User: The target is a glycosyltransferase family 2 protein from Bacteroidales.

Target sequence: MKISVVTVCYNAADTIERTMLSVLNQTYHDIEYIIIDGGSTDGTVDIIRKYADKIAYWVSEPDKGIYDAMNKGIKVATGEWINFMNAGDIFCDKNVLTNIFSTGSVDEYSFLFSDFYVYEKGIKIKVSASYEKGILLHQSIIYKRKLHDRLGDYIVTPHYIVSDYLFFNLVPSNEIMKVDFPISINQEGGVSGGEWCWYQKLCVDYIFDRIPIQRLIRVLLISKCRMLLHNFLKK

Starting binder sequence: SEAEELEKQLKEAYEELERAIAEFEASPKGDPELDRQARRSGIAGAIHRFLFGDHPAGERPVLNKLLRRVEIVKELNRLKNQ

The predicted pose of the binder on its target:
Amino acid sequence: MKISVVTVCYNAADTIERTMLSVLNQTYHDIEYIIIDGGSTDGTVDIIRKYADKIAYWVSEPDKGIYDAMNKGIKVATGEWINFMNAGDIFCDKNVLTNIFSTGSVDEYSFLFSDFYVYEKGIKIKVSASYEKGILLHQSIIYKRKLHDRLGDYIVTPHYIVSDYLFFNLVPSNEIMKVDFPISINQEGGVSGGEWCWYQKLCVDYIFDRIPIQRLIRVLLISKCRMLLHNFLKK
Amino acid sequence: SEAEELEKQLKEAYEELERAIAEFEASPKGDPELDRQARRSGIAGAIHRFLFGDHPAGERPVLNKLLRRVEIVKELNRLKNQ
């Protein structure tokens, strides 16, 4: 089964090579490696060129953010399966893709997710993923590319930073399988997180019935109170 | 089939959402009437702010298109889980 692995990068000269090598060193052979660079100016493009003979497609040009770049990758991808391994993250080991596609039942599903690793203060910590609880990491997700024909591409706006999480919630639950082993390691220094990401995720959780409206209202009120208290207690 | 019709509607709803986002991004910022409407309090205003931040104009049409898309997906999921 052919998999398109898409790496999105922008000014990632200090991290991109680790990501590229984790893809290129996979024991699985049927990989279409795609790199979408957002017009980097820091030497990232020179690193991509060093491995250009092992990359099926790459481009460097301005984009409208990470999801615009991901959509460019989707447009050129030809694999039955797709994964986003963005600059700064890596596959857990060289056998991840081989192990996934040797699992006999994966073709019955359209969306595969797994546990994943994160680094906290130099310590690798395993995170237990759950579709039901919305504990998901894009880099530890592998899905059928044709989901985008049915469900649409990632939504791109300047302010919407959880477009991947919205897309994951569009997938019918009976098409989803959890894989029994971790796929990826999220390296320290990622750009995810922050208060706006958390708020946007809660709104997605509400509209997909993962939390009741009372929970959303309560979180809103607590966040407002924390902000007011912080302002009151500042020197 | 019923599922195929819902999938067609889902693709159409995605395209409508993209157009609504484009219109929102093209709209003038600082329009006092639109800004006044966007600052309305209550649950609807809170949901808009969570989904789109404190962006003042055009948020409601985008939210409505997003919610329509979500309803189609929920219906498709019910059919495919039968």

All structures and binding effects discussed here are predicted by computation, not measured.

What happens on changing the binder's phenylalanine 50 to isoleucine?

Advisor: Phe50 sits in helix 3, and its contacts are unknown because the starting binder has no reliable placement on the target. The substitution is predicted to diminish binding. The variant cannot be placed reliably either, so the starting design remains the baseline, the best design so far.

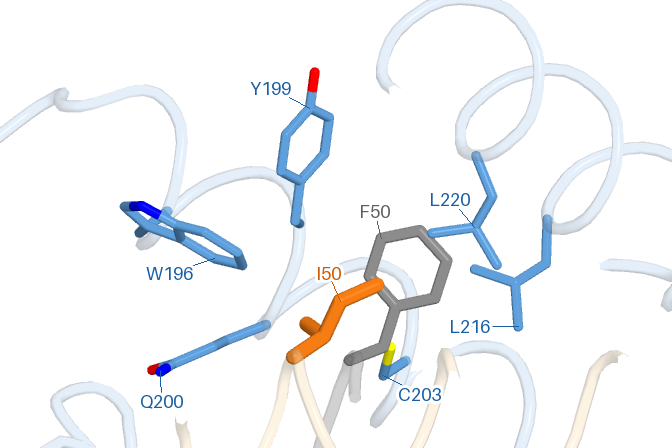
Phenylalanine 50 to isoleucine, with the old side chain in gray, the new one in orange, and target residues including Trp196, Tyr199 and Cys203 in blue. Each close-up shows one of several predicted models, with close polar atoms joined by dashes; the text follows the consensus of the predictions, so the two can differ.

User: What about leucine 66 to valine?

Advisor: Leu66, in the binder's helix 4, likewise has no assignable partners. Predicted affinity is lower. Valine is shorter and less suited to a helix, which may matter, but the binding geometry is still uncertain.

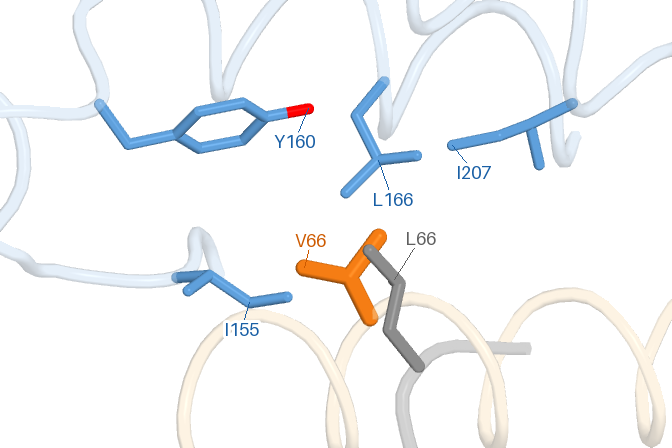
Leucine 66 to valine, with target residues Ile155, Tyr160, Leu166 and Ile207.

User: And leucine 51 to tyrosine?

Advisor: Leu51 belongs to the binder's helix 3, with its contacts unresolved. This variant is inferior to the baseline by the score. The larger aromatic side chain brings no dependable pose that could explain why.

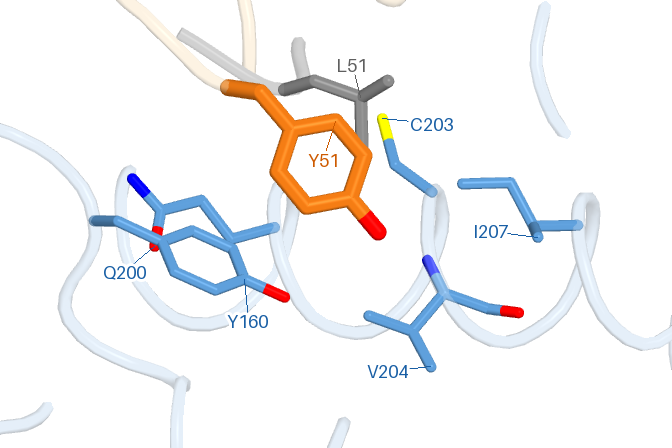
Leucine 51 to tyrosine, with target residues including Gln200, Cys203 and Val204.

User: How does leucine 51 to glutamine fare?

Advisor: This puts a polar amide in place of the same leucine, whose partners are unknown. The modelled interaction gets weaker, and the placement stays doubtful. Both replacements add polarity and alter shape, so the position may prefer a purely aliphatic side chain.

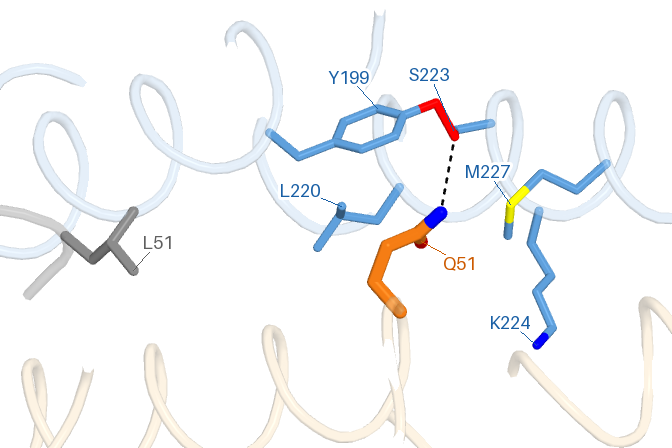
Leucine 51 to glutamine, with the old binder laid onto the new pose and target residues including Tyr199, Leu220 and Ser223.

User: What does leucine 66 to tyrosine do?

Advisor: It adds a bulky ring to the binder's helix 4, where Leu66 has no established contacts. The change is predicted to destabilize the complex. With no trustworthy pose, it is unclear why both a smaller and a larger residue trail leucine.

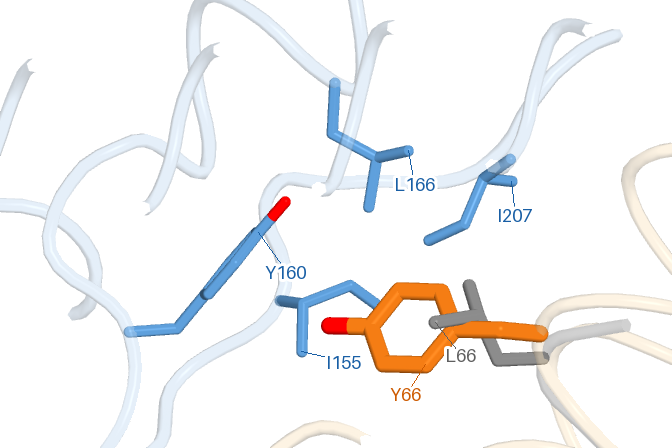
Leucine 66 to tyrosine, with target residues Ile155, Tyr160, Leu166 and Ile207.

User: How about tyrosine 14 to phenylalanine?

Advisor: Tyr14 is in the binder's helix 1, its partners also undefined. Predicted affinity is lower than the baseline's. Only the hydroxyl is removed, suggesting that this group is useful, though the structure is too uncertain to show how.

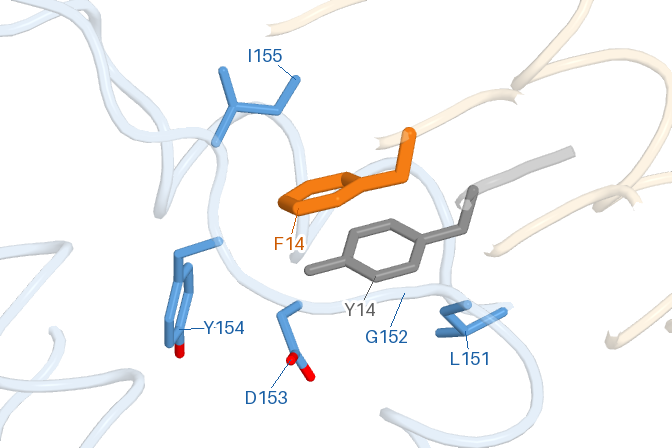
Tyrosine 14 to phenylalanine, with target residues including Gly152, Asp153 and Tyr154.

User: What comes of glutamate 18 to glutamine?

Advisor: Glu18 also lies in the binder's helix 1, without reliable contacts. The substitution is predicted to boost binding greatly. The binder now takes a well-defined pose, with Gln18 hydrogen bonding to the backbone of the target's Val156. Glutamine is about the size of glutamate but is neutral and can donate a hydrogen bond. It probably suits an exposed loop backbone, whose carbonyl oxygens make poor partners for a carboxylate. This variant becomes the baseline.

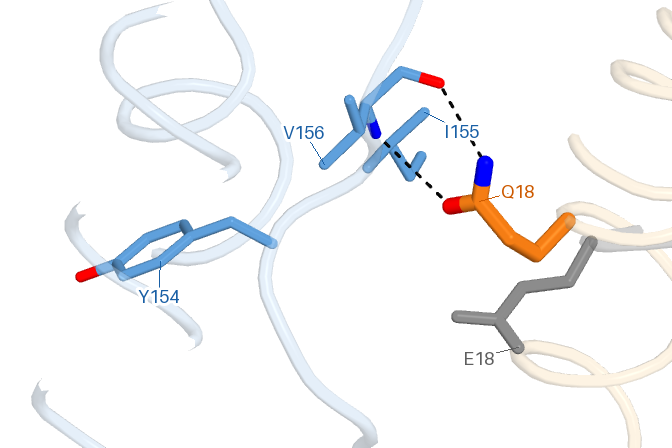
Glutamate 18 to glutamine, with target residues Tyr154, Ile155 and Val156.

User: On that baseline, what about phenylalanine 24 to methionine?

Advisor: Phe24, in the binder's helix 1, has no consistent contact with the target. The variant is superior by the score. Met24 makes no lasting contact either, and the binder's Tyr14 stops resting against the target's Ile155, so the contacts do not explain the gain. An effect on the binder's own packing is possible. Met24 is carried forward alongside Gln18.

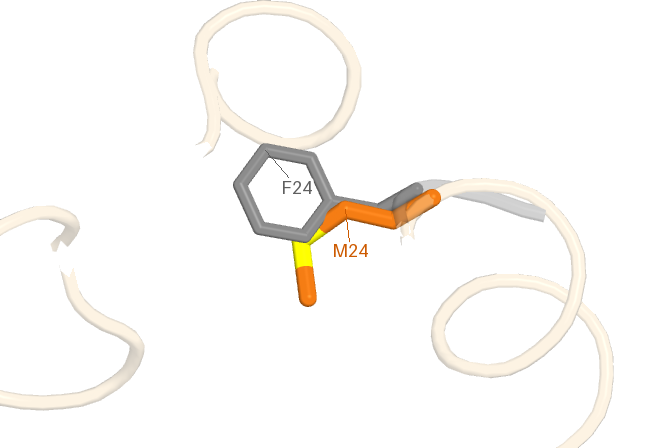
Phenylalanine 24 to methionine, with no target residue close enough to be drawn.

User: And phenylalanine 50 to aspartate?

Advisor: In the baseline, the binder's Phe50 nestles among the target's Trp196, Tyr199, Cys203 and Leu220, with a backbone hydrogen bond to Gln200. The modelled interaction gets much weaker. Asp50 holds no persistent contact, and the binder shifts. Its Lys11, Ile47 and Leu51 leave the target's Gly152, Leu216 and Gln200, respectively, while its Tyr14, His48 and Leu51 meet the target's Ile155, Leu220 and Ile213.

A short, charged side chain probably cannot fill this hydrophobic site and is costly to bury. Isoleucine also falls short in the starting design, hinting that the ring's size or shape matters too.

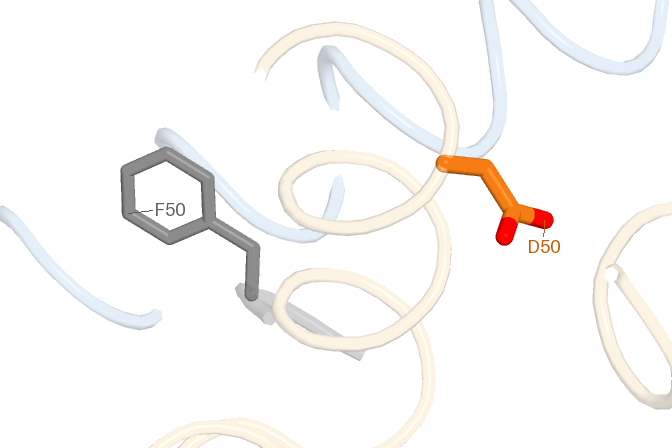
Phenylalanine 50 to aspartate, with the old binder laid onto the new pose and no target residue near enough to be drawn.

User: What is the effect of glutamate 25 to arginine?

Advisor: Glu25, in the binder's helix 1, leans against the target's Pro158. Predicted affinity is far lower with arginine. Arg25 still touches Pro158, and the binder's Lys80 gains a backbone hydrogen bond to the target's Asn174, so the contacts leave the loss unexplained. The positive charge or extra length may be unwelcome here.

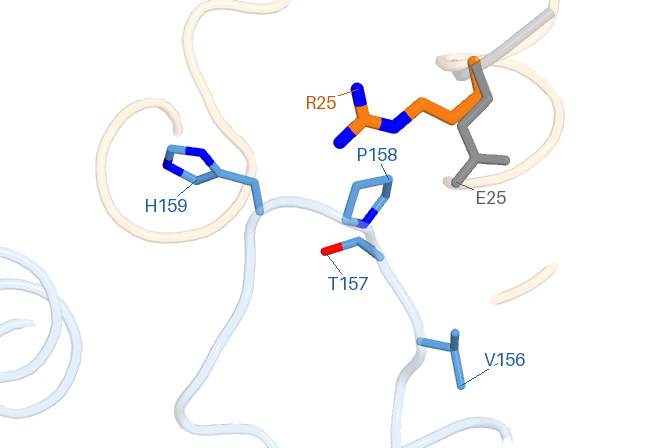
Glutamate 25 to arginine, with target residues Val156, Thr157, Pro158 and His159.

User: How does histidine 55 to glutamate compare?

Advisor: His55 lies in a binder loop and does not consistently reach the target. The variant is inferior by the score. Glu55 finds no regular partner either. The added negative charge might alter the loop's conformation, but no contact accounts for the result.

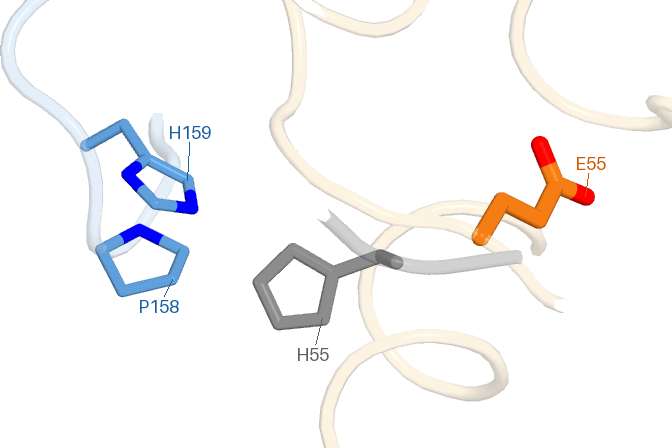
Histidine 55 to glutamate, with target residues Pro158 and His159.

User: What about phenylalanine 52 to methionine?

Advisor: Phe52, in the binder's helix 3, rests on the target's Thr157. Replacing it is predicted to diminish binding. Met52 only grazes Thr157 and the target's His159, suggesting that a flexible chain covers this loop less well than a broad, rigid ring.

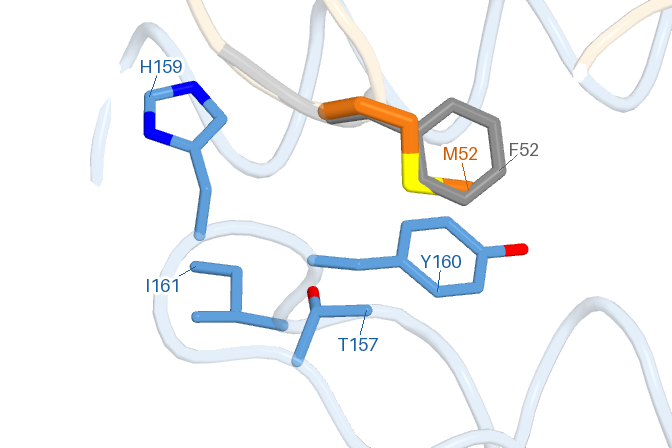
Phenylalanine 52 to methionine, with target residues Thr157, His159, Tyr160 and Ile161.

User: And lysine 11 to asparagine?

Advisor: Lys11, in the binder's helix 1, lies against the target's Gly152. This substitution is predicted to destabilize the complex severely. The variant has no reliable placement, so its contacts cannot be read. Lysine's long hydrocarbon stem may cover the exposed surface at the glycine, whereas asparagine is shorter and a poorer helix former.

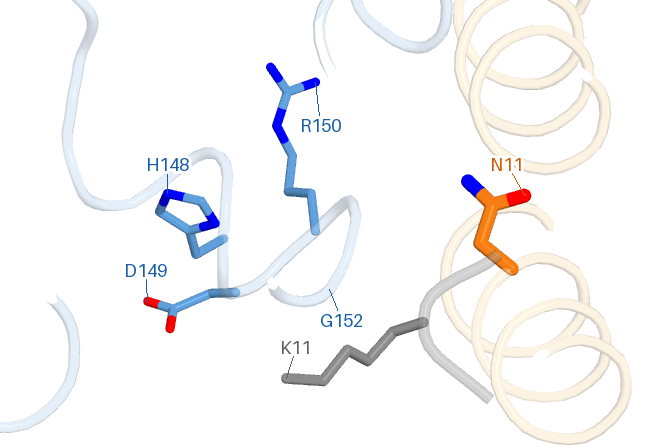
Lysine 11 to asparagine, with the variant laid onto the earlier design's pose and target residues His148, Asp149, Arg150 and Gly152.

User: What does tyrosine 14 to phenylalanine do on the current baseline?

Advisor: Here the binder's Tyr14 lies across the target's Gly152 and Asp153 and hydrogen bonds to the backbone of Tyr154. Predicted affinity is much lower, and the pose becomes uncertain. Phenylalanine keeps the ring but lacks the hydroxyl, so losing that hydrogen bond is the likely cause. This agrees with the same substitution's result in the starting design.

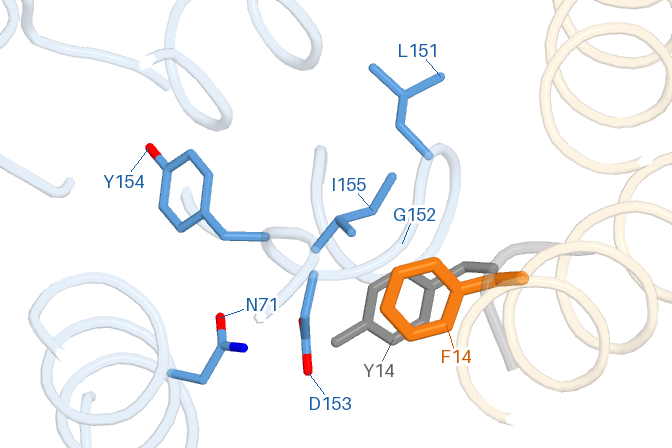
Tyrosine 14 to phenylalanine, with target residues including Gly152, Asp153, Tyr154 and Ile155.

User: How about valine 73 to alanine?

Advisor: Val73, in the binder's helix 4, touches the target's Leu170. The modelled interaction gets stronger. Ala73 keeps that contact, while the binder's Tyr14 gains packing against the target's Tyr154 and Ile155, and its Gln18 against the target's Val156. Alanine is smaller and favors helices more than valine does, so it may let the binder settle more snugly. Ala73 joins the baseline.

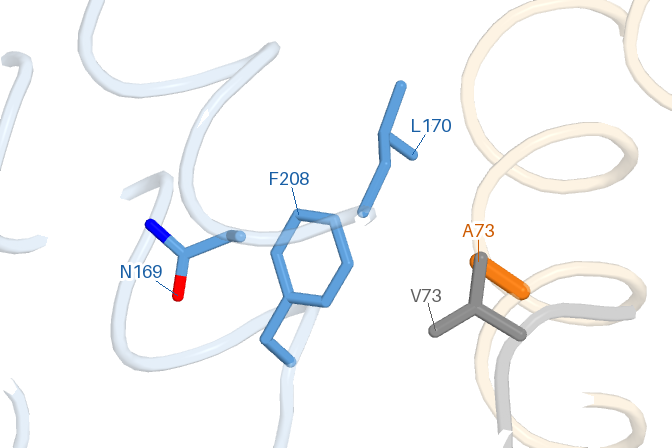
Valine 73 to alanine, with target residues Asn169, Leu170 and Phe208.

User: What happens with glutamate 25 to isoleucine?

Advisor: The binder's Glu25 still sits against the target's Pro158. Predicted affinity is essentially unchanged, and the baseline keeps glutamate. Ile25 makes the same contact, so a negative charge seems dispensable. The arginine result therefore probably reflects what arginine adds more than what it replaces.

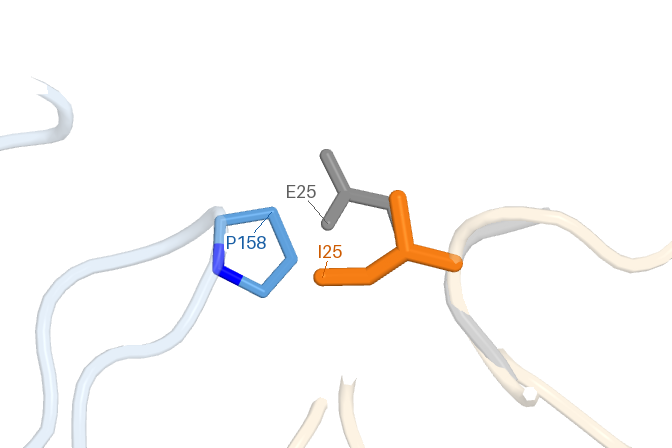
Glutamate 25 to isoleucine, with target residue Pro158.

User: And phenylalanine 52 to histidine?

Advisor: In this baseline, the binder's Phe52 contacts both Thr157 and Ile161 of the target. The variant is far inferior by the score. The pose changes, leaving His52 just brushing the target's Leu220 and Lys224. The binder's Tyr14 loses its hydrogen bond and packing with the target's Tyr154, and its Ile21 leaves Thr157. In exchange, the binder's Glu25 hydrogen bonds to Thr157, and its Arg39 and Ala44 meet the target's His159 and Gln200.

Histidine's ring is smaller and more polar. Together with the methionine result, this suggests that the site prefers a large nonpolar ring.

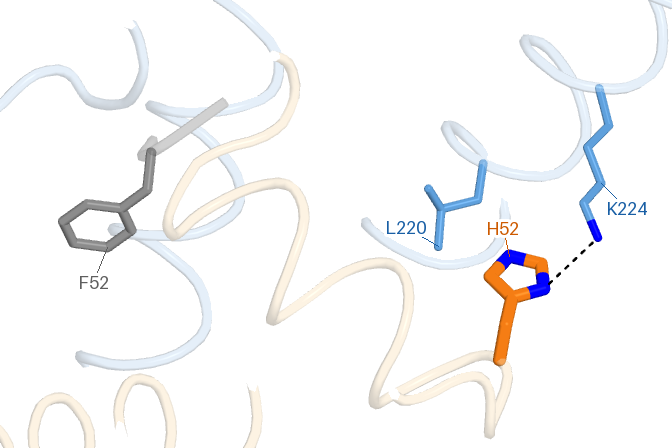
Phenylalanine 52 to histidine, with the old binder laid onto the new pose and target residues Leu220 and Lys224.

User: Which design ranks highest overall?

Advisor: It combines glutamate 18 to glutamine, phenylalanine 24 to methionine and valine 73 to alanine. Its predicted affinity is far higher than the starting design's, and its interface is modelled with confidence.

Final binder sequence: SEAEELEKQLKEAYEELQRAIAEMEASPKGDPELDRQARRSGIAGAIHRFLFGDHPAGERPVLNKLLRRVEIAKELNRLKNQ

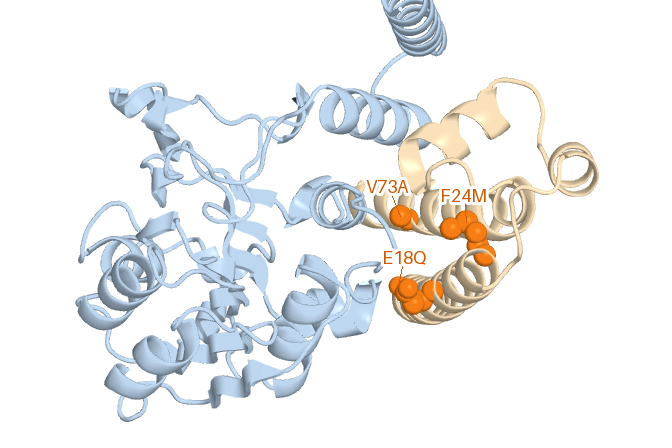
The whole final complex, with the target in pale blue, the binder in pale orange and the side chains that differ from the start as orange spheres.

User: What does this target want from a binder?

Advisor: Along the target's loop from Gly152 to Pro158, the predictions favor close packing and side chains that hydrogen bond to backbone. The binder's helix 1 supplies these through tyrosine at 14 and neutral glutamine at 18, supported by the long Lys11. Position 25 accepts glutamate or isoleucine.

On helix 3, they favor hydrophobic side chains: phenylalanine at 50 for the target's patch around Trp196 and Tyr199, leucine at 51 against its Ile161 and Cys203, and phenylalanine at 52 against its Thr157 and Ile161. The binder's Ile47 extends this surface to the target's Tyr206 and Ile207, though no variant tests it.

On helix 4, they favor leucine at 66 against the target's Ile207 and a small alanine at 73 against its Leu170. The binder's Lys74 and Lys80, and Glu7 on helix 1, form modelled salt bridges with the target's Asp209, Glu175 and Arg150, respectively, also untested. Outside the direct contacts, methionine is preferred to phenylalanine at 24, and histidine to glutamate at 55.

The predictions argue most strongly against glutamate at 18, arginine at 25, asparagine at 11, removing the hydroxyl at 14, and replacing the nonpolar rings at 50 and 52 with charged or polar side chains.